Mutating a minibinder against a Methanobacterium THUMP domain-containing protein

The target is a THUMP domain-containing protein from Methanobacterium.

Target sequence: MRSKDLLNRDIAILMVKFRGRIEENGLENVKPEVLGEEEIEKIFNYLGIWFYIMQSEYFDTVTVEMDTDPAKAIDELRKTPTVAIKRAIPLDSIVSAPPEMIISDIQKLVQAKVSKNESFTVKCKLRKNGYNFNGKENLKTADLLSKKIVNTLCRELGLEHDDHDSDWIVQIEELGDFTGIAVCRPENIFN

Starting binder, the first reference: MNLNSKDEIFEIFIELYKKYDGDDDPDSPEMKKVKKELEEKMKSLGIKIGDKFFKFLVKEVNK

This is the structural model for those sequences.
């Protein structure tokens, strides 16, 4: 079967979170997720790239897969007036895995991207409170997962953790049955 | 949502391409039917495809 080989190109992933409400006059009754998706389409069609938008379990969050560098998409987002988009994060991967497998995936990405003399911080965004794999009690809050990730990266990779002015952000975004992982420079996140 | 969706979108596209006896013209009557039903199926899965991605699918199936 050739479909997997033909579609096995470098695919960029951008997670986009919409605002809770639109502050612009005359748009107070517009659903941010409807307008935000239209804003994504306009920008990506203008860039002339192929893309598709995948709805997550959360009405205010989508992922966009595309055939270009996510930094280019973020640069265009910064130049284009939008009112419905709160945040965009270039994801390195999306996984459906137990917490131990997620931490191993994070470690591999960090080892590949972060130099020994650079610092990192961890940000976990969990929409579901508490996390329970395989029927056992697990991490109950984002803080516990963040601490476990920090300890693992510091112990296994010898890296410096710095919550105030880090070179890298390790961003973990829970998307229902999937988890998005980003290891990026602070300036590569659109806010 | 299925995060292996690229491959699943292509598999669904191939099924519709065969169903409507598709060709290499994304604007032909046959391919318009493919696109319409693909968009309907993708919408039911929470997926919205861009126009460039559809043209990419047409190109890939005709290699």
């Amino acid at each position: 079967m050739r479909s997997k080989d033909l579609l096995n190109r470098d695919i960029a992933i951008l997670m986009v979170k919409f605002r809770g409400r639109i502050e612009e006059n005359g748009l107070e009754n517009v659903k941010p997720e409807v307008l935000g998706e239209e804003e994504i389409e306009k920008i990506f069609n203008y860039l002339g790239i192929w893309f598709y938008i995948m709805q997550s379990e959360y009405f205010d969050t989508v992922t966009v897969e595309m055939d270009t560098d996510p930094a280019k998409a973020i640069d265009e987002l910064r130049k284009t007036p939008t009112v419905a988009i709160k945040r965009a994060i270039p994801l390195d991967s999306i996984v459906s895995a137990p917490p131990e497998m997620i931490i191993s995936d994070i470690q591999k990405l960090v080892q590949a991207k972060v130099s020994k003399n650079e610092s990192f911080t961890v940000k976990c965004k969990l929409r579901k409170n508490g996390y329970n794999f395989n029927g056992k009690e697990n991490l109950k809050t984002a803080d516990l997962l963040s601490k476990k990730i920090v300890n693992t990266l510091c112990r296994e990779l010898g890296l410096e953790h710095d919550d105030h002015d880090s070179d890298w952000i390790v961003q973990i975004e829970e998307l229902g049955d999937f988890t998005g992982i980003a290891v990026c420079r602070p300036e590569n996140i659109f806010n | 949502m299925n995060l292996n969706s690229k491959d699943e979108i292509f598999e669904i596209f191939i099924e519709l391409y065969k169903k409507y006896d598709g060709d290499d013209d994304p604007d032909s009557p046959e391919m318009k039917k493919v696109k319409k039903e693909l968009e309907e199926k993708m919408k039911s899965l929470g997926i919205k495809i861009g126009d460039k991605f559809f043209k990419f699918l047409v190109k890939e199936v005709n290699k």

All structures here are predicted, and every binding verdict is computed from their interfaces rather than measured.

1. F10S+G50W+K52Q+K63Y changes two binder contact residues: Gly50 pairs with the backbone of target Phe51, and Lys52 lies against target Gly48, Ile49 and Trp50. The variant is predicted to bind less strongly than the reference. It cannot be placed reliably; tryptophan may disturb the backbone pairing, but no mutation is isolated.

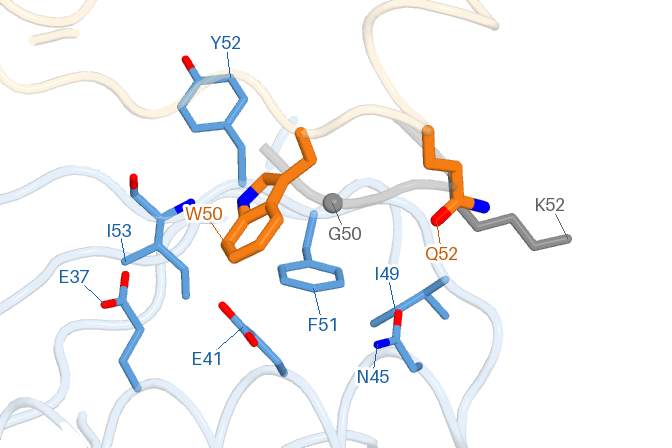
G50W and K52Q near target Ile49, Phe51 and Tyr52, with old side chains gray, new ones orange and target residues blue. Each close-up shows one of several predicted models, with close polar atoms joined by dashes; the text counts only contacts that most of the models share.

2. In M1L+L3Y+F10W+E60K, the main contacts at stake are binder Met1 with target Met54 and Ser56, and binder Leu3 with target Ile94 and Phe178. The computed verdict is neutral, so the reference stays. The new Trp10 reaches target Ser3, Leu6 and Leu7, without net benefit.

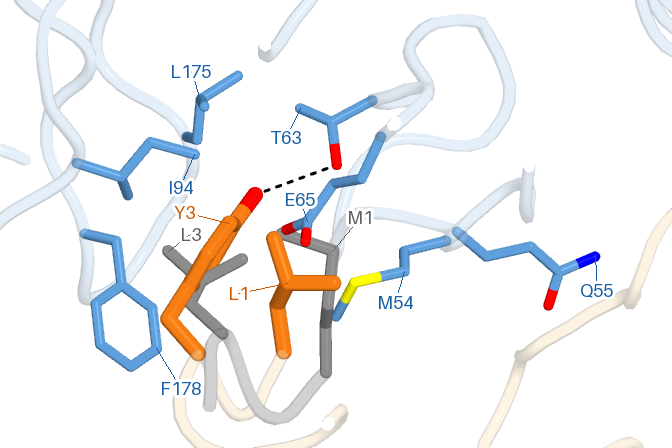
M1L and L3Y near target Met54, Ile94 and Phe178.

3. L3P+F53M alters binder Leu3 again, along with Phe53, which rests on target Trp50 and Tyr52. The modelled grip is unchanged, and neither mutation is kept. Pro3 retains target Phe178 and Met53 touches both aromatics, suggesting that a flexible hydrophobic chain can stand in for the ring.

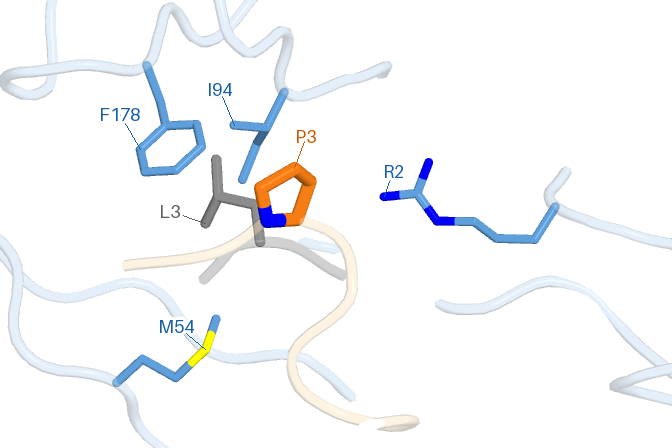
L3P near target Met54, Ile94 and Phe178.

4. L3V+K6I+K52E replaces binder Leu3, Lys52 and Lys6, a first-helix residue touching target Leu7, Ile11 and Tyr52. The predicted effect is detrimental. No dependable binding mode emerges, and with three interface residues changed, the cause is unclear.

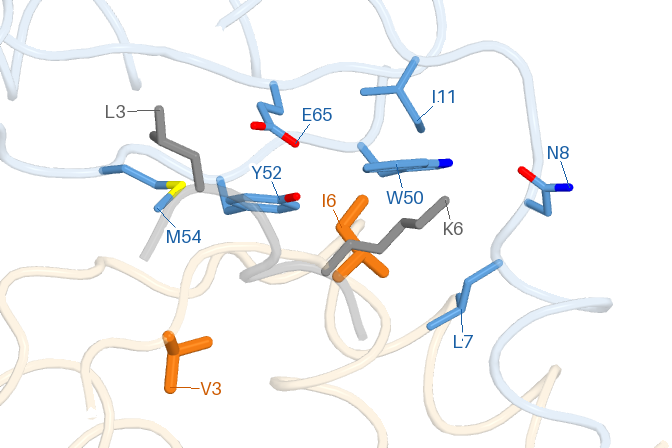
K6I and L3V, overlaid on the earlier pose, near target Leu7, Ile11, Tyr52 and Met54.

5. K48H+E60R replaces binder Lys48, a strand residue salt-bridged to target Glu41, and binder Glu60, which grazes target Leu6. Predicted association is disfavored relative to the reference. The placement is uncertain, but a shorter, mostly neutral histidine would probably lose the salt bridge.

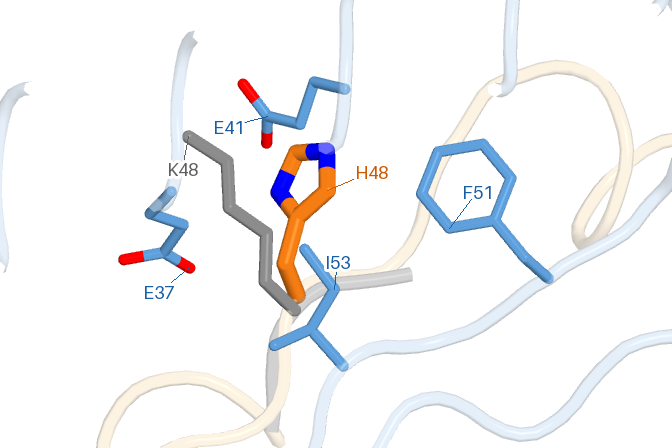
K48H, overlaid on the earlier pose, near target Glu37 and Glu41.

6. F53Y adds a hydroxyl to the binder ring lying against target Trp50 and Tyr52. The computed change in binding is a decrease. There is no trustworthy complex to inspect, though the hydroxyl plausibly lacks room or a hydrogen-bond partner on this aromatic patch.

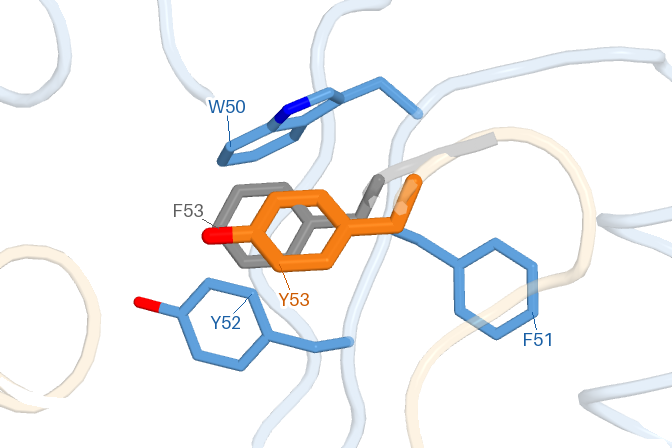
F53Y near target Trp50, Phe51 and Tyr52.

7. I9Y+E60W puts aromatics at binder Ile9, which touches target Tyr52, and at the peripheral Glu60. This variant is expected to bind more weakly than the reference. It finds no convincing position; crowding at target Tyr52 is one possibility, but either mutation could be responsible.

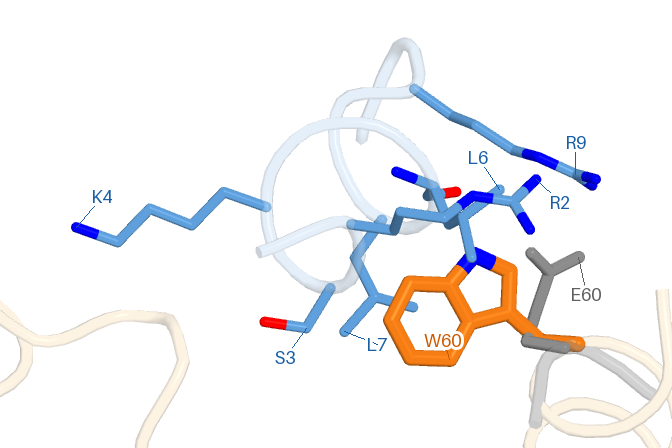
E60W, overlaid on the earlier pose, near target Arg2, Leu6 and Arg9.

8. D7L+I49L changes binder Asp7, which skims target Lys4 and Leu7, and binder Ile49, which contacts target Tyr52. The prediction is a gain, and this becomes the reference. Binder Leu7 settles against target Ser3 and Leu7, binder Leu49 makes only glancing contact, and binder Asp51 now hydrogen-bonds to target Asn45. Nonpolar contact with the target's N-terminal helix may explain it, although the mutations are not tested separately.

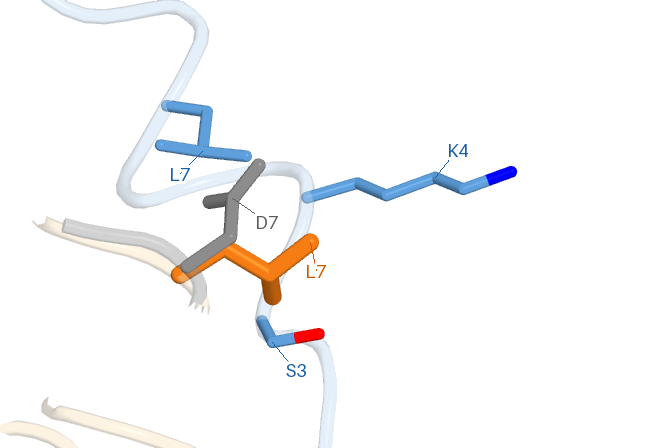
D7L near target Ser3, Lys4 and Leu7.

9. K6L replaces binder Lys6, now lying among target Leu6, Leu7, Ile11, Trp50 and Tyr52. The predicted grip tightens, and the mutation is kept. Leucine holds these neighbors except target Leu7 and preserves the backbone hydrogen bond to target Tyr52. It probably avoids the cost of burying a charge in a greasy pocket. Isoleucine's earlier showing could reflect its β-branching or the accompanying mutations.

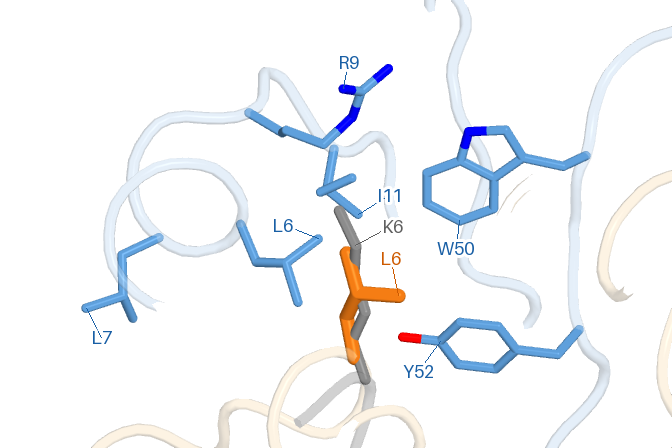
K6L among target Leu6, Ile11, Trp50 and Tyr52.

10. L7F+D51T+V61W changes binder Leu7, against target Ser3; Asp51, bonded to target Asn45; and Val61, brushing target Arg2. The computed verdict is detrimental. Trp61 engages target Arg2, but Thr51 loses the backbone hydrogen bond and close fit to target Asn45. That loss may contribute, though the bulkier aromatics could too.

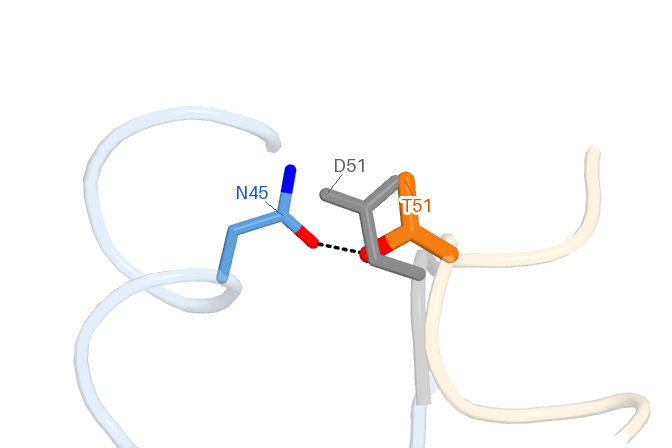
D51T beside target Asn45.

11. L3P+S5A alters binder Leu3, now only just reaching target Ile94, and Ser5, against target Tyr52 and Met54. Modelled association is on par with the reference, which stays. Pro3 meets target Ile94 and Phe178, and the Ala5 backbone hydrogen-bonds to target Tyr52 and Glu65, with no evident payoff.

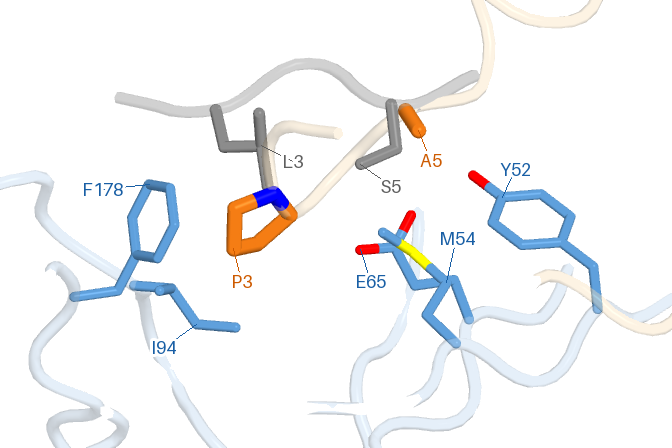
S5A and L3P near target Tyr52, Met54, Glu65, Ile94 and Phe178.

12. S5A+D21G+F53M changes binder Ser5 and Phe53, both touching target Tyr52, and Asp21, in a loop off the interface. Predicted binding increases, and all three are carried forward. Ala5 and Met53 keep their predecessors' partners, so the contacts offer little explanation. Each appeared in a neutral variant earlier, and D21G is never tested alone.

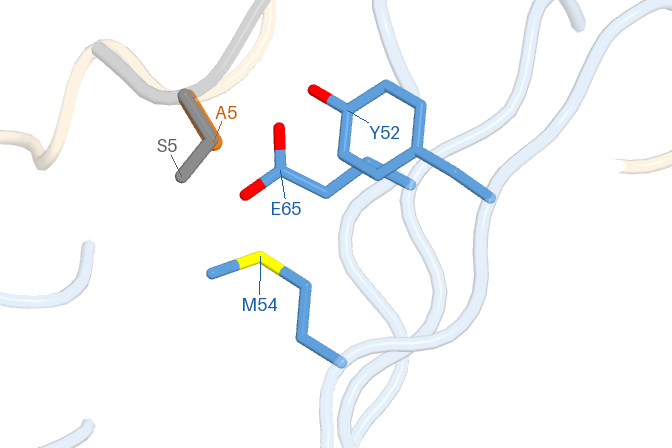
S5A near target Tyr52, Met54 and Glu65.

13. E8V replaces a glutamate in the binder's first helix that has no lasting target contact. The variant is predicted to bind about as strongly as the reference and is not kept. Valine makes no steady contact either, presumably leaving the interface undisturbed.

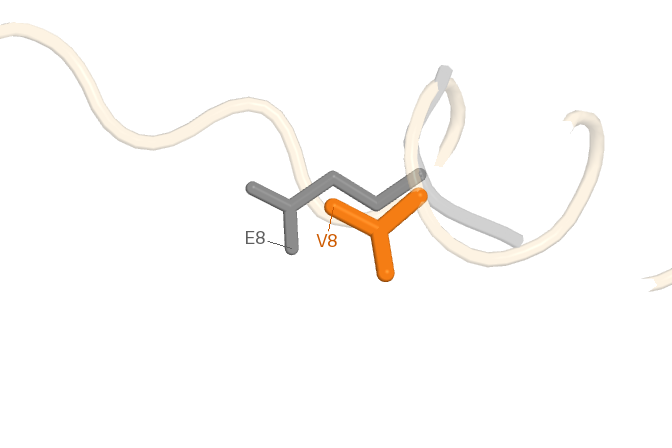
E8V, with no target residue close enough to draw.

14. Of the binder residues changed in N2I+I12V+D51P+F54Y, only Asp51 holds the target, at Asn45. The computed verdict is neutral, and the reference stands. Pro51 gives up the hydrogen bonds but nestles against target Asn45 and Phe51, while binder Met1 gains contacts. Those bonds therefore seem replaceable.

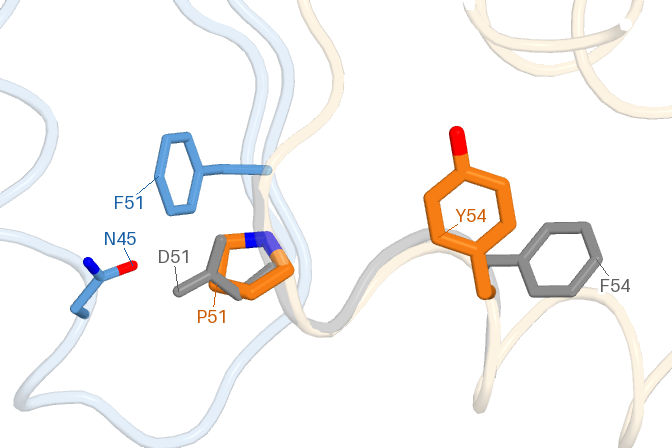
D51P and F54Y with target Asn45 and Phe51.

15. I14V+F56L+V61R+K63L includes one well-engaged binder residue, Phe56, whose ring reaches from the third helix to target Leu6, Arg9 and Trp50. The modelled grip loosens. Leu56 retains only target Trp50, and binder Glu60 ends up near the like-charged target Asp5. Losing the ring is the likeliest cause, though it is not isolated.

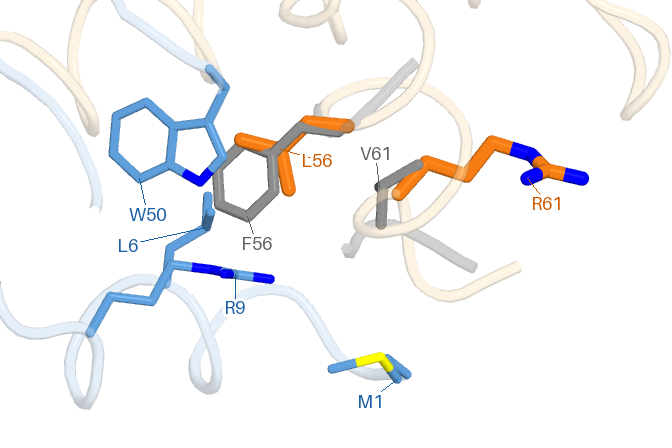
F56L and V61R with target Met1, Leu6, Arg9 and Trp50.

16. N2Y+L3P+S44K+K55D changes binder Leu3, against target Ile94 and Phe178, and three residues without stable contacts. Predicted association is favored over the reference, and all four are adopted. Tyr2 lies across target Met54 and Ile94, Pro3 makes only light contact, and binder Ile47 regains target Met54. The tyrosine plausibly covers this hydrophobic patch, though the other mutations may contribute.

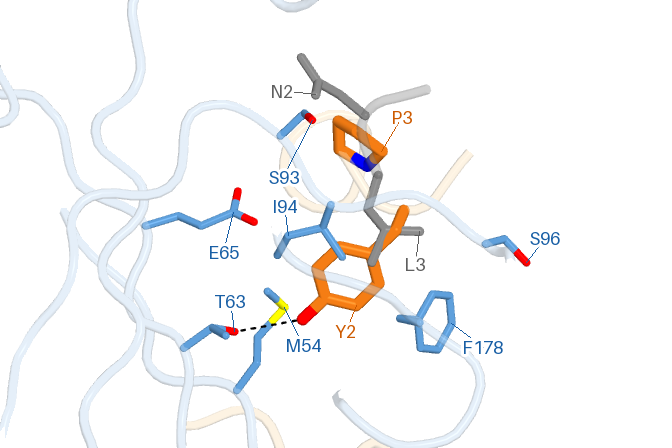
L3P and N2Y near target Met54, Glu65, Ile94 and Phe178.

17. A5G+K48Q+D51G+F56Y alters binder Ala5, Lys48, Asp51 and Phe56, whose target partners include Met54, Glu41, Asn45 and Trp50, respectively. The predicted effect is detrimental. Tyr56 adds a hydrogen bond to target Arg9, but Gln48 loses the salt bridge and both glycines shed side-chain contacts. Together these losses probably outweigh the new bond.

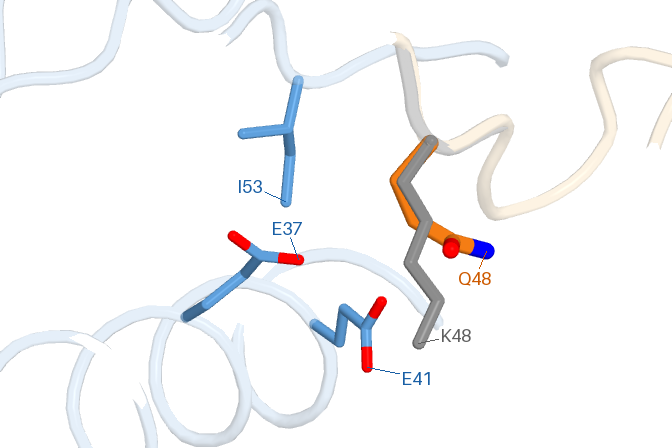
K48Q near target Glu37, Glu41 and Ile53.

The best design is variant 16, which carries N2Y+L3P+S5A+K6L+D7L+D21G+S44K+I49L+F53M+K55D. Its interface is confidently modelled, and it is predicted to bind far better than the start.

Final sequence: MYPNALLEIFEIFIELYKKYGGDDDPDSPEMKKVKKELEEKMKKLGIKLGDKMFDFLVKEVNK

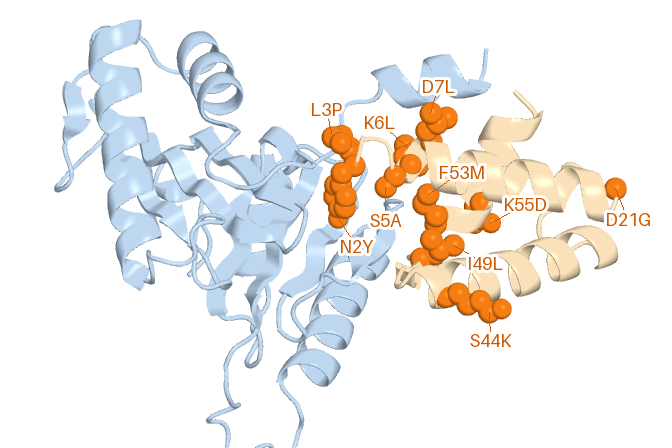
The whole final complex, with the target pale blue, the binder pale orange and side chains that differ from the start as orange spheres.

The predictions favor hydrophobic cover for target Trp50, Tyr52 and their neighbors. On the binder, that means leucine at position 6, the only gain traced to a single mutation, supported by Ile9, methionine or phenylalanine at 53, and an aromatic ring at 56. Alanine or serine suits binder position 5. At the edges, binder Leu7 meets the target's N-terminal helix and binder Tyr2 covers target Met54 and Ile94, though both arrived with other mutations.

They also favor keeping the backbone pairing of binder Gly46, Lys48 and Gly50 with target Gln55, Ile53 and Phe51, with that lysine bridging to target Glu41. Binder position 51 accepts aspartate or proline against target Asn45.

The clearest thing to avoid in the binder is tyrosine at 53. Combined mutations also cast suspicion on bulky aromatics at 9 and 50, a smaller side chain at 56, and replacing Lys48 or Lys52.